# Designing a nanobody against an AIG2-like protein

The target is a gamma-glutamylcyclotransferase AIG2-like domain-containing protein from Gammaproteobacteria.

Target sequence: MTTHIVAVYGTLREGLNNHKLIAGCKRIGLGWLTGFRMYNLGDFPGIIPTHDESGRVRVEWYDVSGEILEELDRLEGFNPESLKTSLFTRKRVFSPYGQGWIYIYNQPLSSAPYMEAGDWERFTREDKESKQTSNTFRQQEMHHCEQAMPA

Starting nanobody: QVQLQESGGGLVQAGGSLRLSCAASGRTSSIVGMGWFRQAPGKEREFVATIYFPGGSTYYTDSVKGRFTISRDNAKNTVYLQMNSLKPDDTAVYYCAALLEFTNDLANEEFYDYWGQGTQVTVSS

The site combines the target's strand residues L30 to T34, R56, R58 and W61 with its loop residues F94 and P96 to G98. Numbering is sequential along each chain and follows no antibody scheme. All structures and changes in binding described here are computed, and none has been checked by measurement. Each mutant is made from and compared with the incumbent, the best design so far.

## The CDR3 loop

The binder's F102 packs on target G29 and P96, and its backbone hydrogen-bonds with L30 and W32. What does F102M do?

It scores below the starting design. Methionine keeps these contacts and adds target Y97, so the contacts alone do not explain the drop.

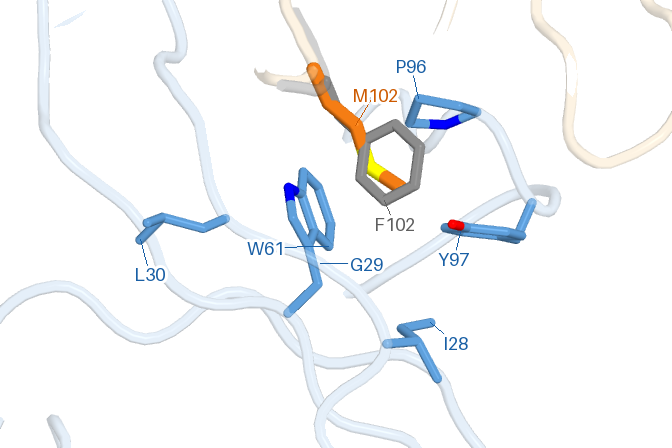
F102M near target G29, L30, P96 and Y97, with the old side chain gray, the new one orange and target residues blue. Throughout, dashed lines are the polar contacts of just the one model drawn; only those that persist from model to model count as bonds in the text.

The binder's D105 rests against target T34. How does D105E, one carbon longer, fare?

The result is a large predicted loss, and the mutant cannot be placed reliably on the target. The charge is unchanged, so the extra bulk may be at fault.

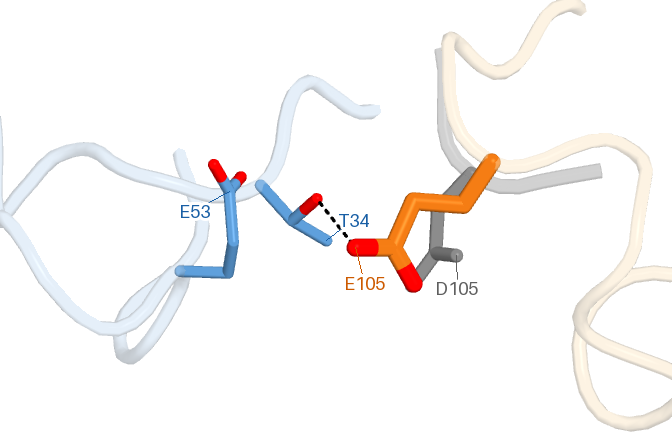
D105E beside target T34 and E53.

The binder's F111 lies against target W32 and T34. What happens with F111M?

Predicted affinity decreases sharply, and no dependable binding arrangement emerges. A flexible chain is probably a poor substitute for a flat ring against tryptophan.

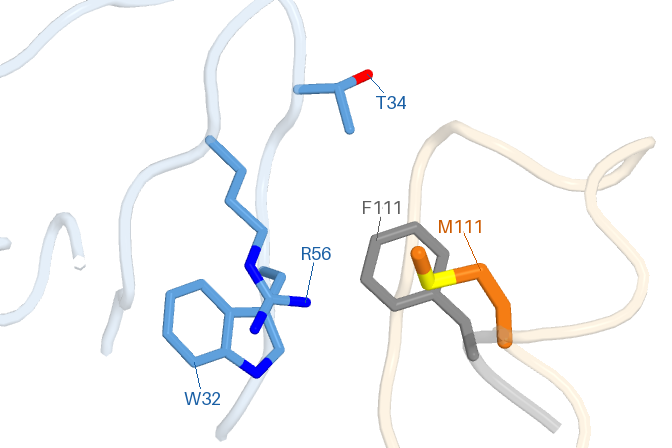
F111M with target W32, T34 and R56.

What if F102, which touches target G29 and P96 and pairs its backbone with L30 and W32, is changed by F102T?

This mutant scores above the starting design and becomes the incumbent. Threonine gives up target G29 but keeps the backbone pairing, packs on P96 and Y97, and adds hydrogen bonds to W61 and the L30 backbone. Its hydroxyl probably satisfies polar groups that phenylalanine and methionine cannot.

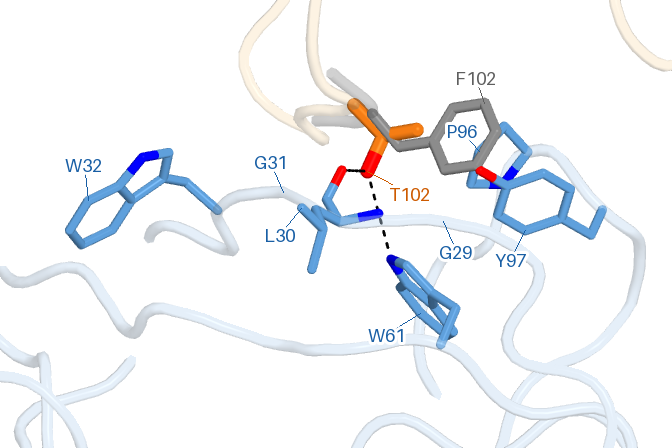
F102T among target L30, W32, W61, P96 and Y97.

## CDR2 and the tip of CDR3

In CDR2, Y59 packs on target F94. What is the effect of Y59P?

It is predicted to weaken binding greatly. Proline makes no lasting contact with the target and, lacking a backbone NH, may also disturb the binder's own strand.

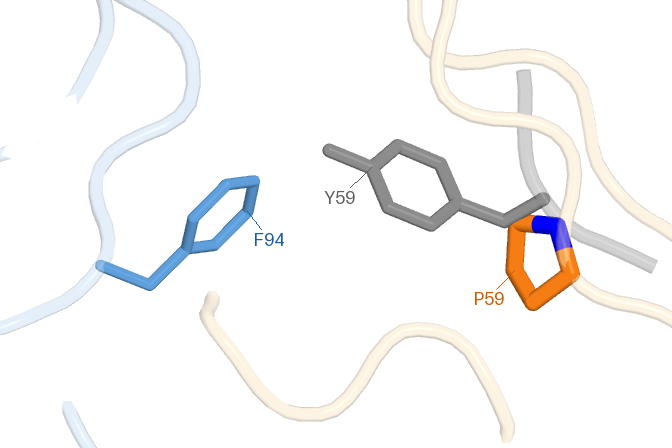
Y59P opposite target F94.

How does D105L, which replaces the aspartate touching target T34 with a hydrophobic residue, compare?

It scores far below the incumbent, and its placement is uncertain. Together with glutamate, this suggests a need for aspartate's compact, polar shape, though its modest contact does not explain such large losses.

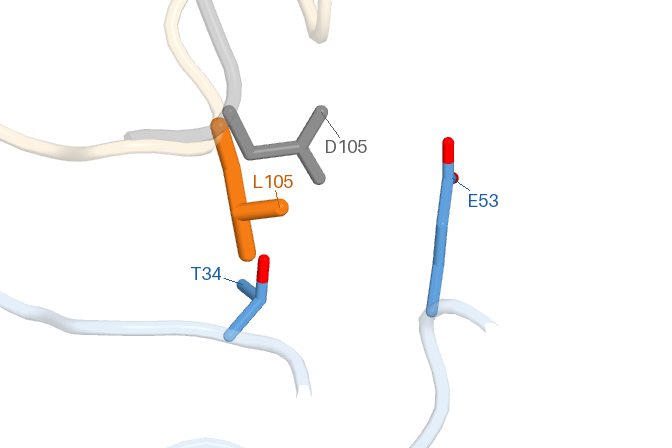
D105L, laid onto the earlier design's pose, near target T34 and E53.

The binder's Y52 sits on target P96. What comes of removing its hydroxyl with Y52F?

Predicted affinity increases, and the mutation is kept. The ring now touches target F94 as well as P96, perhaps because it settles more easily into this nonpolar patch without a hydroxyl.

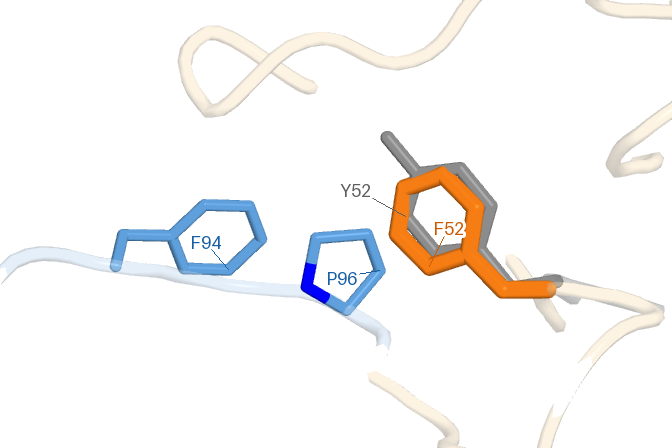
Y52F with target F94 and P96.

The binder's N104 packs on target L33 and F94 and hydrogen-bonds with both the side chain and backbone of T34. What does N104V bring?

A large predicted loss follows, and the nanobody shifts. Valine makes a backbone hydrogen bond with target T34 and packs on G35 and F36. CDR2 rearranges along the target loop, and the binder's E101 loses its salt bridge to target R58. The asparagine amide likely helps hold the original pose.

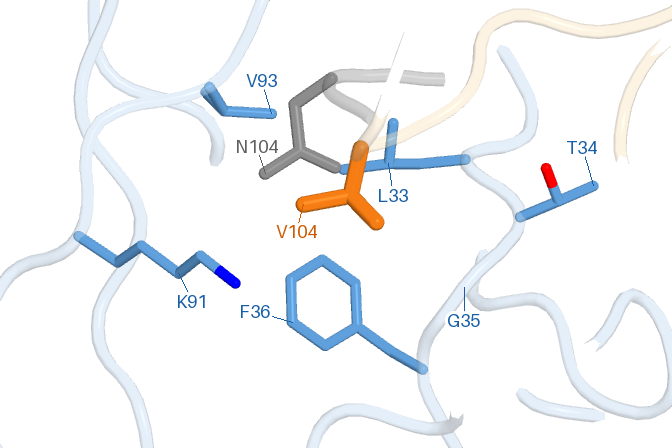
N104V near target L33, T34, G35 and F36, with the old binder laid onto the new pose.

The binder's G55 has no consistent contact with the target. What does G55L change?

It is predicted to strengthen binding and joins F102T and Y52F in the incumbent. Leucine reaches target Y97, probably covering aromatic surface that glycine leaves exposed.

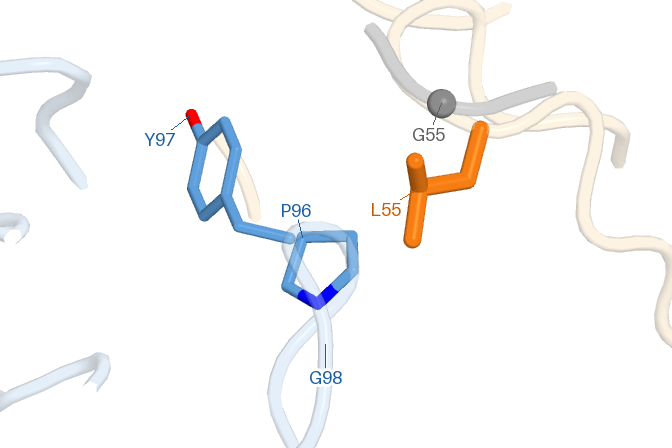
G55L beside target P96, Y97 and G98.

The binder's F52 packs on target F94 and P96. How does the positively charged F52R score?

It falls far below the incumbent. Arginine retains only target P96, while the binder's P54 loses Y97 and its N104 loses F94. A charge seems ill suited to a patch where phenylalanine also outscores tyrosine.

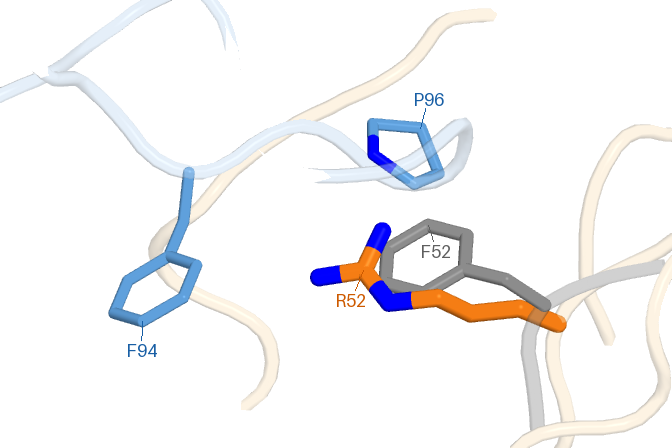
F52R against target F94 and P96.

## CDR3 along the target's strands

The binder's E101 packs on target L30 and forms a salt bridge with R58. What follows from E101V?

Predicted affinity decreases steeply. Valine still touches target L30 but cannot pair with R58. The binder's T103 gains a hydrogen bond to the target's W32 backbone, while its T102 loses the one to W61. The missing charge pair is the likeliest cause.

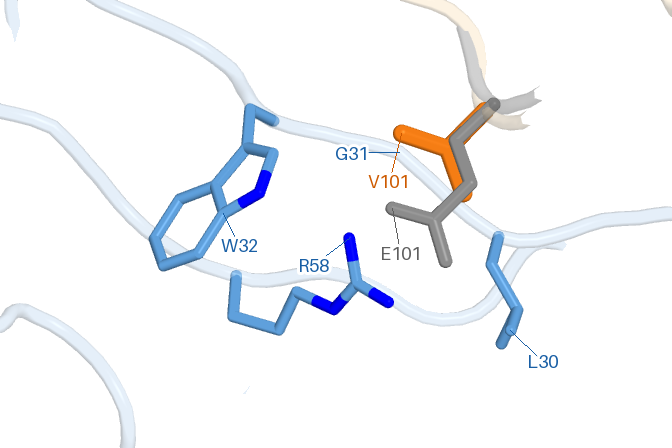
E101V with target L30, W32 and R58.

The binder's T103 only grazes target W32 and F94. What does the much larger side chain of T103W do?

It is predicted to weaken binding substantially. Tryptophan packs on target W32, T34 and R56, and new hydrogen bonds appear nearby. However, the binder's F52, E101 and D105 lose their packing on target F94, L30 and T34, respectively. The bulky ring probably displaces its neighbors.

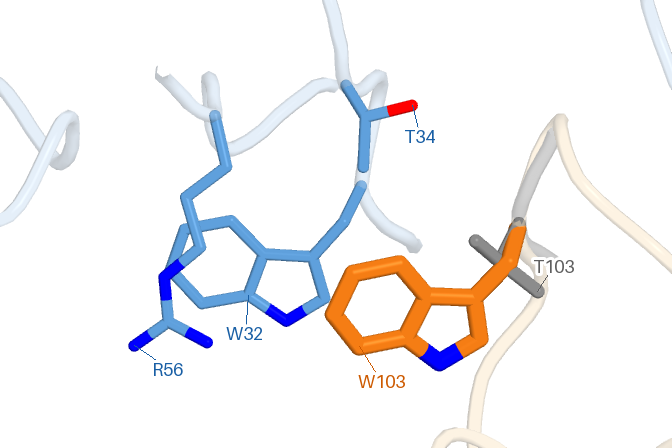
T103W near target W32, T34 and R56.

Besides pairing its backbone with target L30 and W32, T102 hydrogen-bonds to W61 and the L30 backbone and packs on P96 and Y97. Where does T102L stand?

It scores far below the incumbent. Leucine keeps the backbone pairing and packs on target G29, W61, P96 and Y97, but the threonine's added hydrogen bonds vanish. The binder's F52 and E101 also slip off target F94 and L30. Threonine thus outscores phenylalanine, methionine and leucine, which points to small size and a hydroxyl.

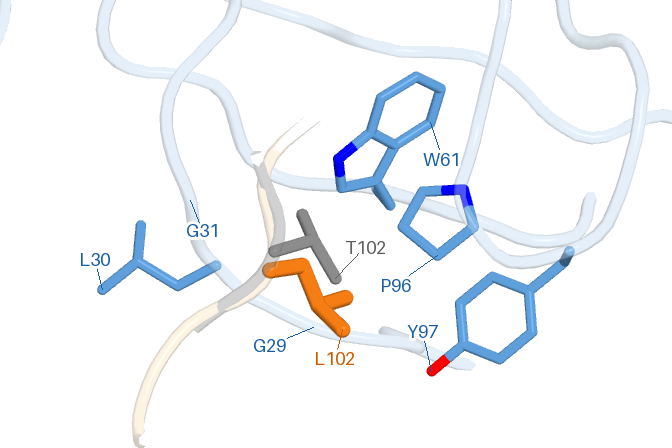
T102L among target G29, L30, W61, P96 and Y97.

What about N104L, which puts a similarly shaped residue in place of the asparagine that touches target L33 and F94 and hydrogen-bonds to T34?

The predicted loss is large, and no reliable pose is found. Like valine, leucine has no polar side-chain group to offer target T34, so shape alone appears insufficient.

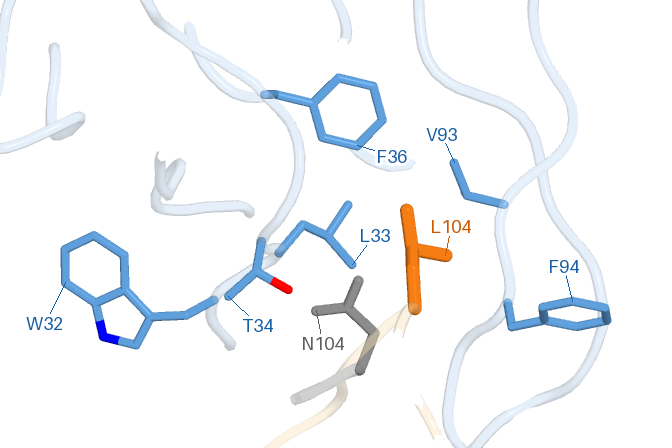
N104L with target L33, T34 and F94.

## CDR1

The binder's V32 makes no persistent contact with the target. What is the effect of V32I?

It brings a predicted gain and is kept. Isoleucine makes no steady contact either, so the interface offers no direct explanation. The added carbon may improve packing within the nanobody.

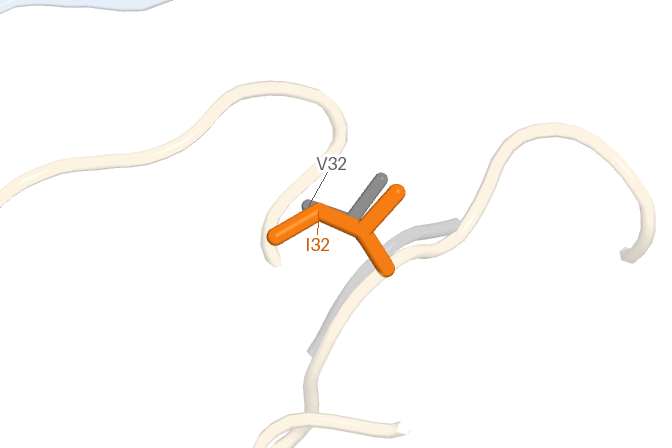
V32I, with no target residue close enough to be drawn.

## The interface as a whole

The best design carries V32I, Y52F, G55L and F102T. It scores far above the start, and its interface is predicted with confidence.

Final sequence: QVQLQESGGGLVQAGGSLRLSCAASGRTSSIIGMGWFRQAPGKEREFVATIFFPLGSTYYTDSVKGRFTISRDNAKNTVYLQMNSLKPDDTAVYYCAALLETTNDLANEEFYDYWGQGTQVTVSS

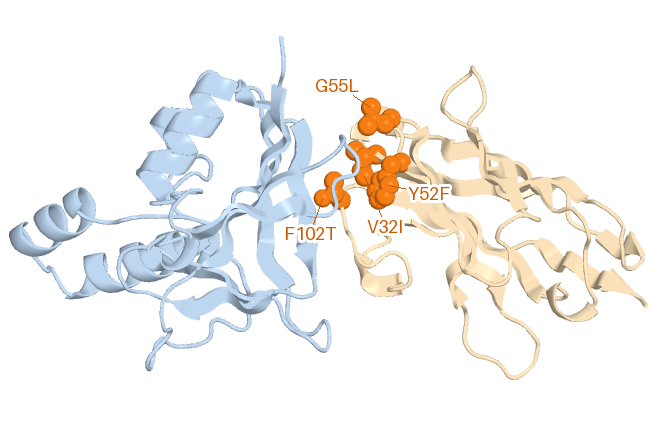
The final complex, with the target pale blue, the binder pale orange and side chains that differ from the start as orange spheres.

Along the target's strands, the predictions favor precise polar contacts from CDR3: glutamate at 101 for target R58, threonine at 102 for W61 and the L30 backbone, and asparagine at 104 for T34. They also favor a small residue at 103, aspartate at 105 and an aromatic ring at 111 against target W32.

On the target's loop, they favor hydrophobic packing from CDR2: phenylalanine at 52 on F94 and P96, leucine at 55 on Y97, and tyrosine at 59 on F94. Away from the interface, isoleucine is preferred to valine at binder position 32.

The changes to avoid, by these predictions, are hydrophobic replacements for CDR3's polar residues, extra bulk at 103 or 105, arginine at 52, proline at 59 and methionine at 111.